Mutating a minibinder against a PaaI family thioesterase

The target was a PaaI family thioesterase from an Anaerolineae bacterium.

Target sequence: MTHQPIPQMTIEALNAACKNTAMEVMGIEAIAIDDEQIELHMPITNAARQPMGLMHGGINMLLAETAASMHSAYLADMTKEAPVGIEINGSHLRSARDGTVKTVGRVLRRTRSLVFHQVDIYHMESGQLLCSARVTNFFKPLPGTNSADG

Starting binder sequence: DDFSPEEAISYYRYYLIVLREMLKEVKASEDGDKKDVAALRRQISRARRRLARYAGDDDEEVLREYQ

All structures and binding outcomes described here were predicted by computation, not measured.

Step 1. Y54F seemed to leave predicted affinity intact. Tyrosine and phenylalanine at this helix 2 position both rested against the target's P143, suggesting that the hydroxyl contributed little. The starting design remained the incumbent, the best design so far.

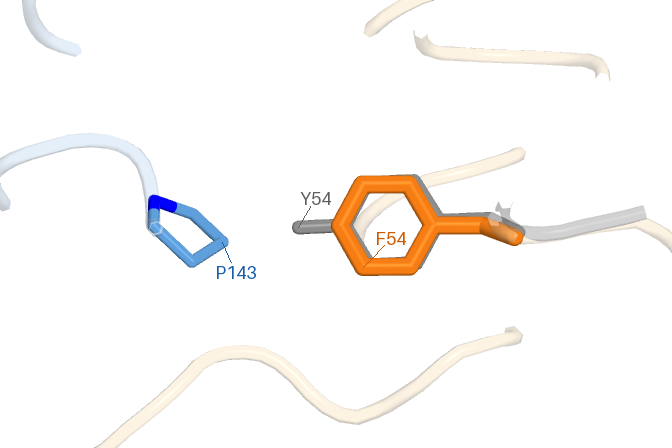
Y54F beside target P143, with the old side chain in gray, the new one in orange and the target residue in blue. The close-ups each come from a single predicted structure, whose polar contacts are dashed; the discussion ignores those that don't recur across predictions.

Step 2. For R42Y, predicted binding to the target was higher. The arginine on helix 2 had only grazed target Q4, whereas tyrosine lay against target H3, perhaps because a flat ring suits a histidine neighbour. Elsewhere, binder K35 reached target Q4 and binder R46 hydrogen-bonded to the backbone of target T79, while binder Y54 left target P143. R42Y was carried forward.

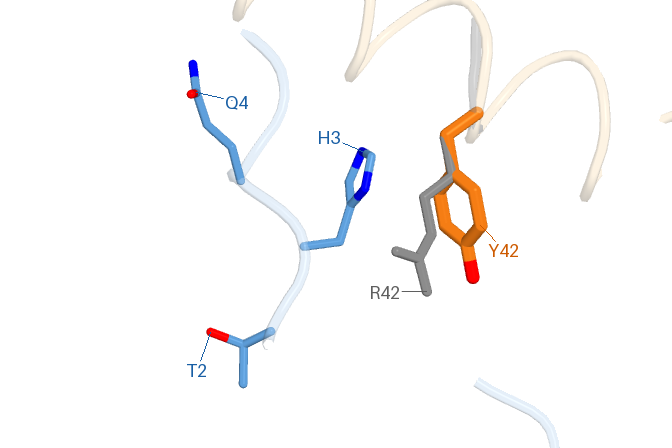
R42Y with target T2, H3 and Q4.

Step 3. With E21H, K35D and A39S in place, modelled binding was about the same as for the incumbent. On helix 1, histidine kept the glutamate's contacts with target A13 and A16. On helix 2, aspartate lost the lysine's contact with target Q4, while serine added a hydrogen bond to that residue's backbone. Gain and loss may have cancelled, and none of the mutations was kept.

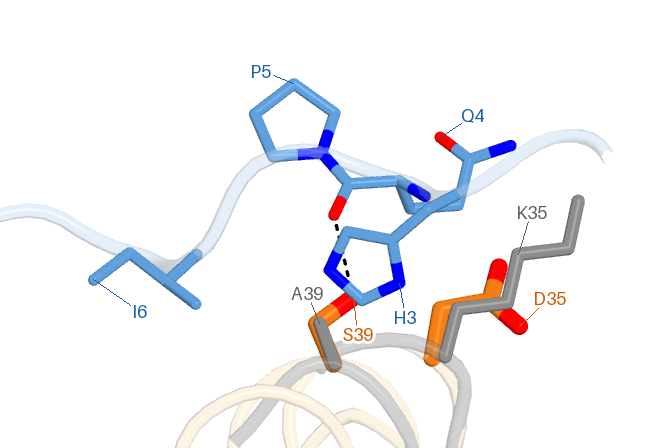
A39S and K35D beside target H3, Q4, P5 and I6.

Step 4. Introducing V18I and E21V gave tighter predicted binding. On helix 1, isoleucine retained the contact with target M9 and extended to target A13. Valine at position 21 still touched target A13 but no longer A16. More nonpolar surface around a small alanine plausibly helped, though neither mutation was tested alone. Both entered the incumbent.

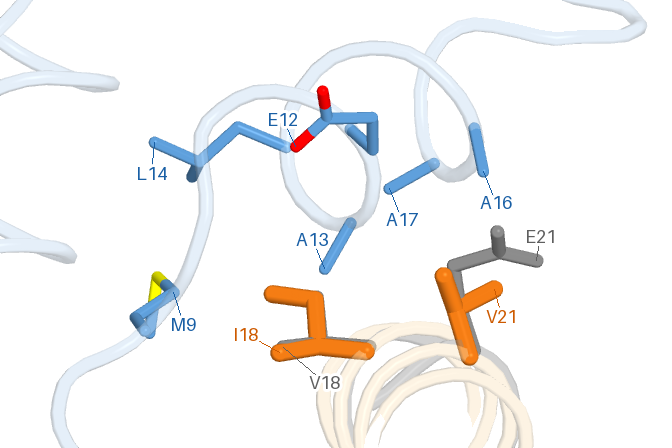
V18I and E21V near target M9, A13 and A16.

Step 5. D2N, A8L and Y11H together seemed to enhance predicted affinity. On helix 1, leucine reached target P143, where alanine had had no lasting partner. Histidine preserved the tyrosine's contacts with target M78, A82 and L142 and its hydrogen bond to the M78 backbone, but dropped the bond to the E81 backbone. Binder loop residue 2 still bonded to target K140 through its own backbone.

Elsewhere, binder Y15 gained target M9, and binder R50 formed a salt bridge with target D149. The leucine against proline offered a plausible hydrophobic gain, but the credit could not be divided. All three mutations were carried forward.

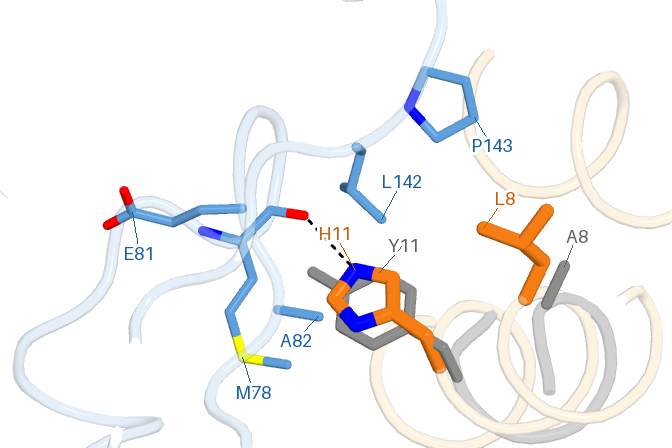
Y11H and A8L with target M78, E81, A82, L142 and P143.

Step 6. For I18Y with K35H, computed binding was far lower. Tyrosine touched target L14, A17, A73 and M78 as well as M9 and A13, while histidine scarcely reached target Q4. Binder Y15, M22 and R50 lost their respective links to target M9, P7 and D149. The bulky ring may have displaced its neighbours, so that more contact at one position came at the expense of the whole interface. The incumbent stayed.

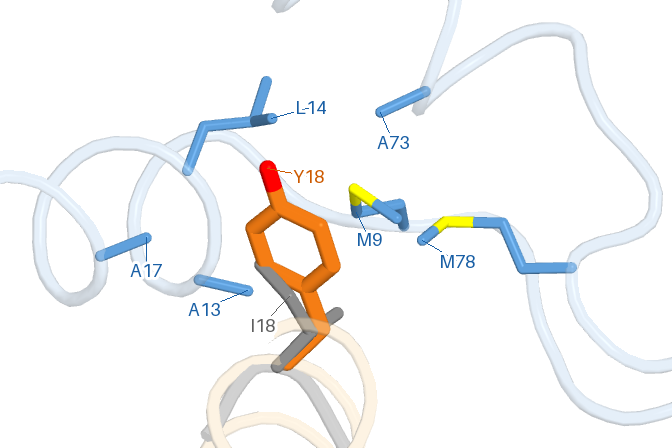
I18Y among target M9, A13, L14, A17, A73 and M78.

Step 7. With S10G in place, expected binding roughly matched the incumbent's. Neither residue at this helix 1 position made a persistent target contact. Glycine often destabilizes helices, but no penalty was apparent here. The mutation was not kept.

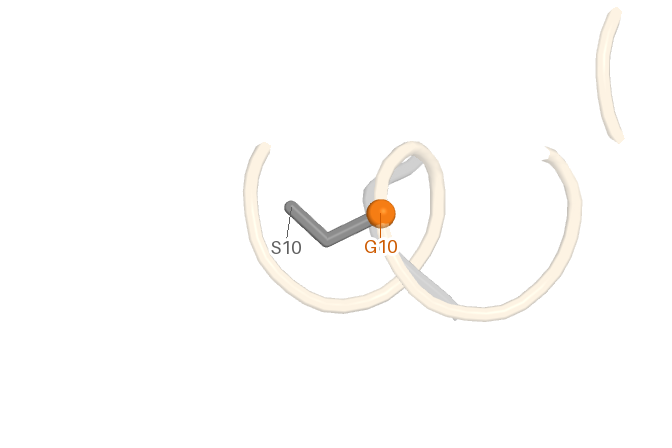
S10G, with no target residue near enough to draw.

Step 8. When Y15L was introduced, predicted binding held steady. Leucine on helix 1 kept target M78 and T79 but lost M9, while binder L19 picked up target I6, possibly in compensation. The aromatic ring appeared dispensable, although the incumbent retained it.

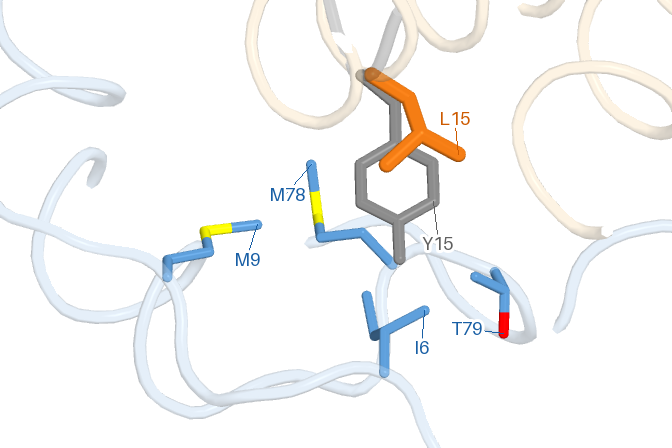
Y15L with target I6, M9, M78 and T79.

Step 9. Y15L, A39S and Q43H seemed to leave modelled affinity unchanged. The exchange of target M9 for I6 recurred. On helix 2, serine hydrogen-bonded to the backbone of target Q4 and P5, and histidine to that of Q4. However, binder positions 39 and 40 lost target I6, and the binder's R50 salt bridge disappeared. New hydrogen bonds replace bonds to water, which may have limited their value. Nothing was carried forward.

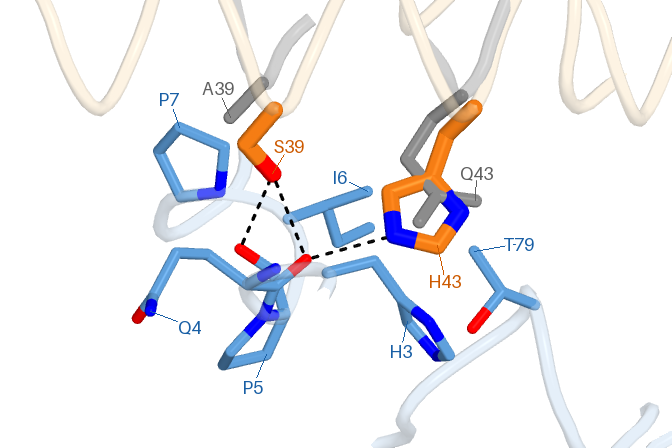
A39S and Q43H near target Q4, P5, I6 and T79.

Step 10. For Q43H with D57E, predicted binding was steady. Histidine touched target I6 and T79 as glutamine had, and position 57 on helix 3 had no stable target contact either way. The binder gained contacts with target P141, A17 and A16, while its A39 and L40 lost target I6, apparently an even trade. The incumbent stood.

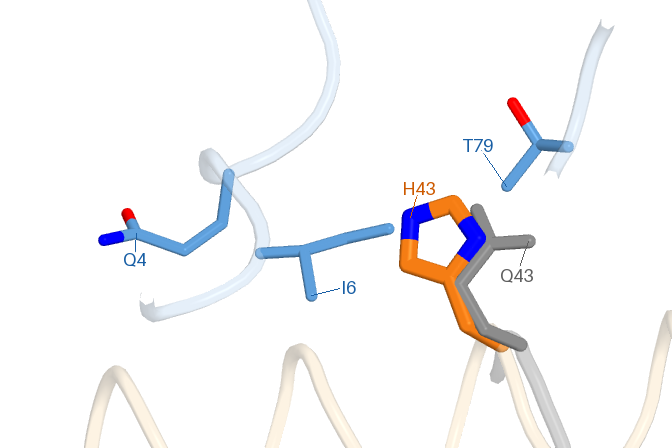
Q43H with target Q4, I6 and T79.

Step 11. With A39S, Q43H and R53K in place, computed binding was about level with the incumbent's. Serine exchanged alanine's contacts with target Q4 and I6 for a hydrogen bond to the target P5 backbone, and histidine kept target I6 but lost T79. On helix 2, R53 had only brushed target D149, so lysine's lack of a partner probably mattered little. The set was not adopted.

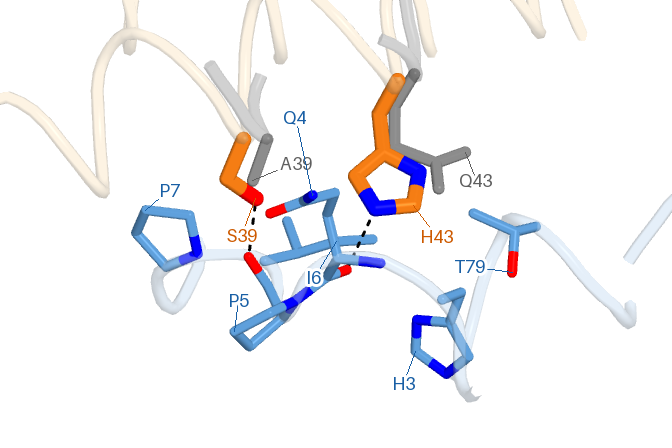
A39S and Q43H alongside target P5, I6 and T79.

Step 12. Introducing Y12I, I18D and R50M gave far looser predicted binding. The variant could not be placed reliably on the target, so only the old contacts offered clues. Binder Y12 had hardly met target L142, but I18 had nestled against target M9 and A13, a costly setting for a charge. Binder R50 had bonded to target D149 and the backbone of P143 and G144, which methionine's side chain could not imitate. Either of those changes might have contributed, and all three mutations were discarded.

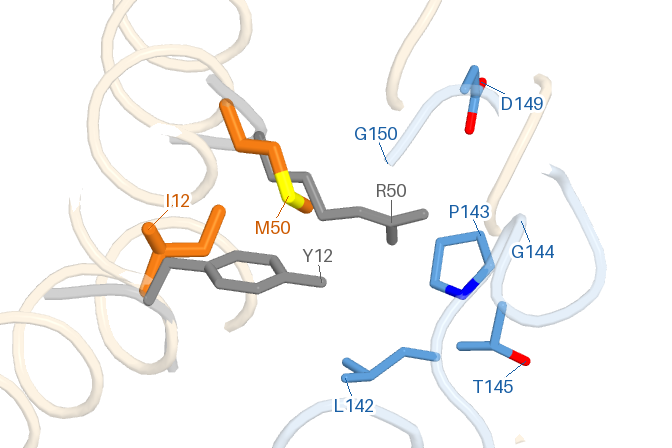
R50M and Y12I, with the variant overlaid on the incumbent's pose, near target L142, P143, G144 and D149.

Step 13. E25Q with A39L seemed to preserve predicted affinity. Glutamine on helix 1 kept the hydrogen bond to target T10 and replaced a like-charge encounter with target E12 by another hydrogen bond. Leucine touched target Q4 and I6, as alanine had. Binder L40 lost target I6 and binder R50 lost its salt bridge, perhaps offsetting any relief of repulsion. Neither mutation was kept.

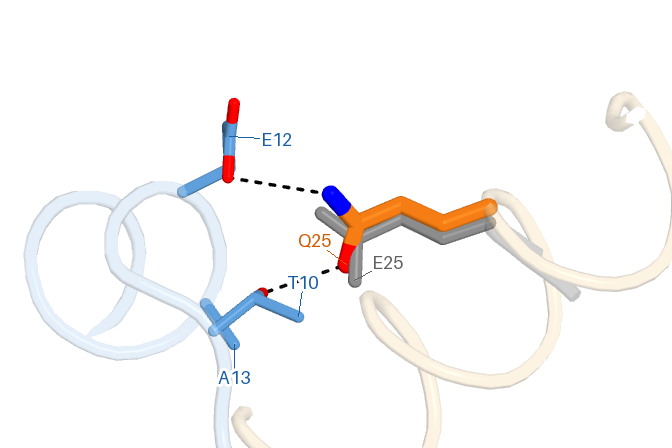
E25Q with target T10, E12 and A13.

Step 14. For F3W with L40I, modelled binding was essentially unchanged. Tryptophan in the binder's opening loop retained target A82, K140, L142 and P143, and added both contact with P141 and a hydrogen bond to its backbone. Isoleucine matched leucine's contacts with target I6 and P7. The contacts did not explain the lack of gain, and the incumbent remained.

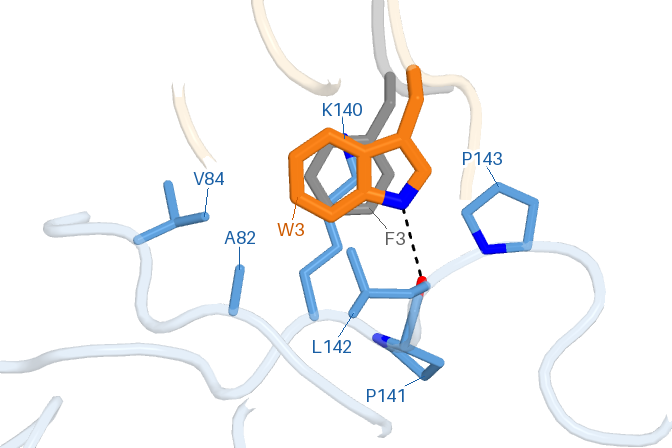
F3W among target A82, K140, P141, L142 and P143.

Step 15. With L40N, Y42T and R50N in place, predicted binding was weaker than for the incumbent. Binder N40 kept target P7 but lost I6, T42 touched target Q4 instead of H3, and N50 gave up the arginine's bonds to target P143, G144 and D149. These short polar side chains seemed to loosen helix 2 along its length, though their effects could not be separated. They were dropped.

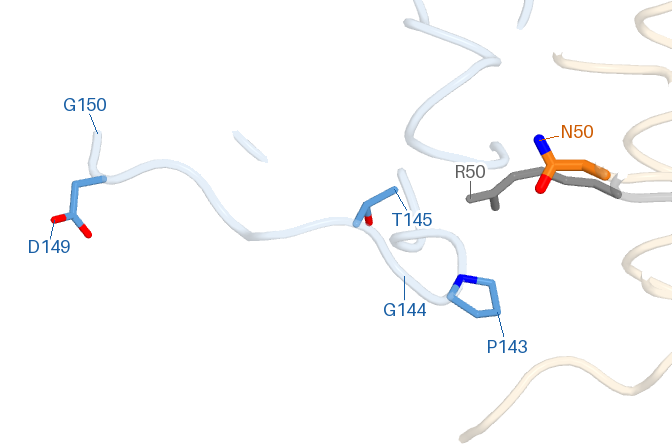
R50N near target P143, G144 and D149.

Step 16. When E65Q was introduced, expected binding stayed steady. Neither side chain at this helix 3 position consistently met the target, which probably explained why removing the charge made little difference. The incumbent was unchanged.

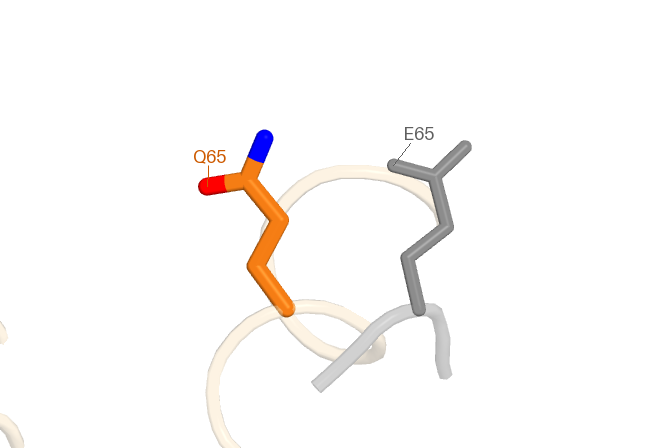
E65Q, with the old binder overlaid on the new pose and no target residue near enough to draw.

Step 17. I17E with L40F seemed to diminish predicted affinity. Glutamate on helix 1 still touched target A17, and phenylalanine still touched target I6 and P7. However, binder I18, M22 and Q43 lost target A13, P7 and T79 respectively, while binder V21 gained target A16 and M22 moved onto A13. A charge facing alanine, or an oversized ring, may have shifted the fit. Neither mutation was kept.

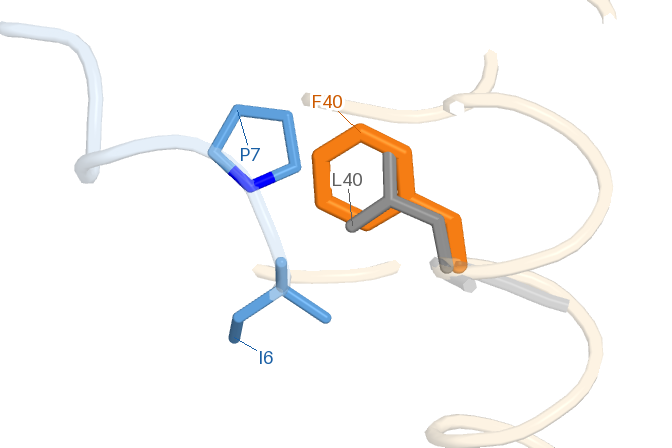
L40F with target I6 and P7.

The best design overall was the incumbent from step 5, carrying D2N, A8L, Y11H, V18I, E21V and R42Y. It was predicted to bind far better than the starting design, and its interface was modelled with confidence.

Final binder sequence: DNFSPEELISHYRYYLIILRVMLKEVKASEDGDKKDVAALRYQISRARRRLARYAGDDDEEVLREYQ

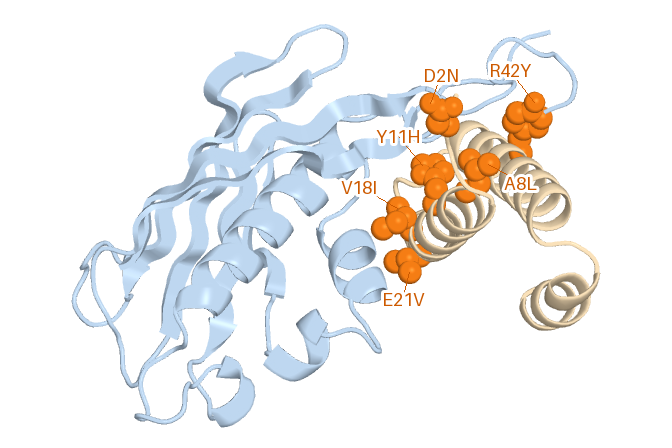
The final complex, with the target in pale blue, the binder in pale orange and side chains that differ from the start as orange spheres.

The predictions favored a largely nonpolar face on binder helix 1, with Y14, Y15, I17, I18, V21 and M22 covering target P7, M9, A13, A17 and M78. Position 18 appeared to need a modest, branched hydrophobic side chain, since the variants containing tyrosine or aspartate fared far worse, albeit with other mutations present. Position 15 accepted leucine, and position 25 could bond to target T10 as glutamate or glutamine. Around target A82, L142 and P143, the favored combination was an aromatic residue at binder position 3, leucine at 8 and histidine at 11.

On helix 2, the predictions favored tyrosine at 42 against target H3, the only gain isolated to one mutation. They were also consistent with leucine or isoleucine at 40 against target I6 and P7, and arginine at 50, although its salt bridge could lapse without an overall penalty. Variants combining short polar residues at these three positions, or a charge at 17 with a ring at 40, were disfavored. Extra hydrogen bonds from binder positions 3, 25, 39 and 43 brought no clear predicted benefit, so well-fitting nonpolar contact appeared to be what this target most rewarded.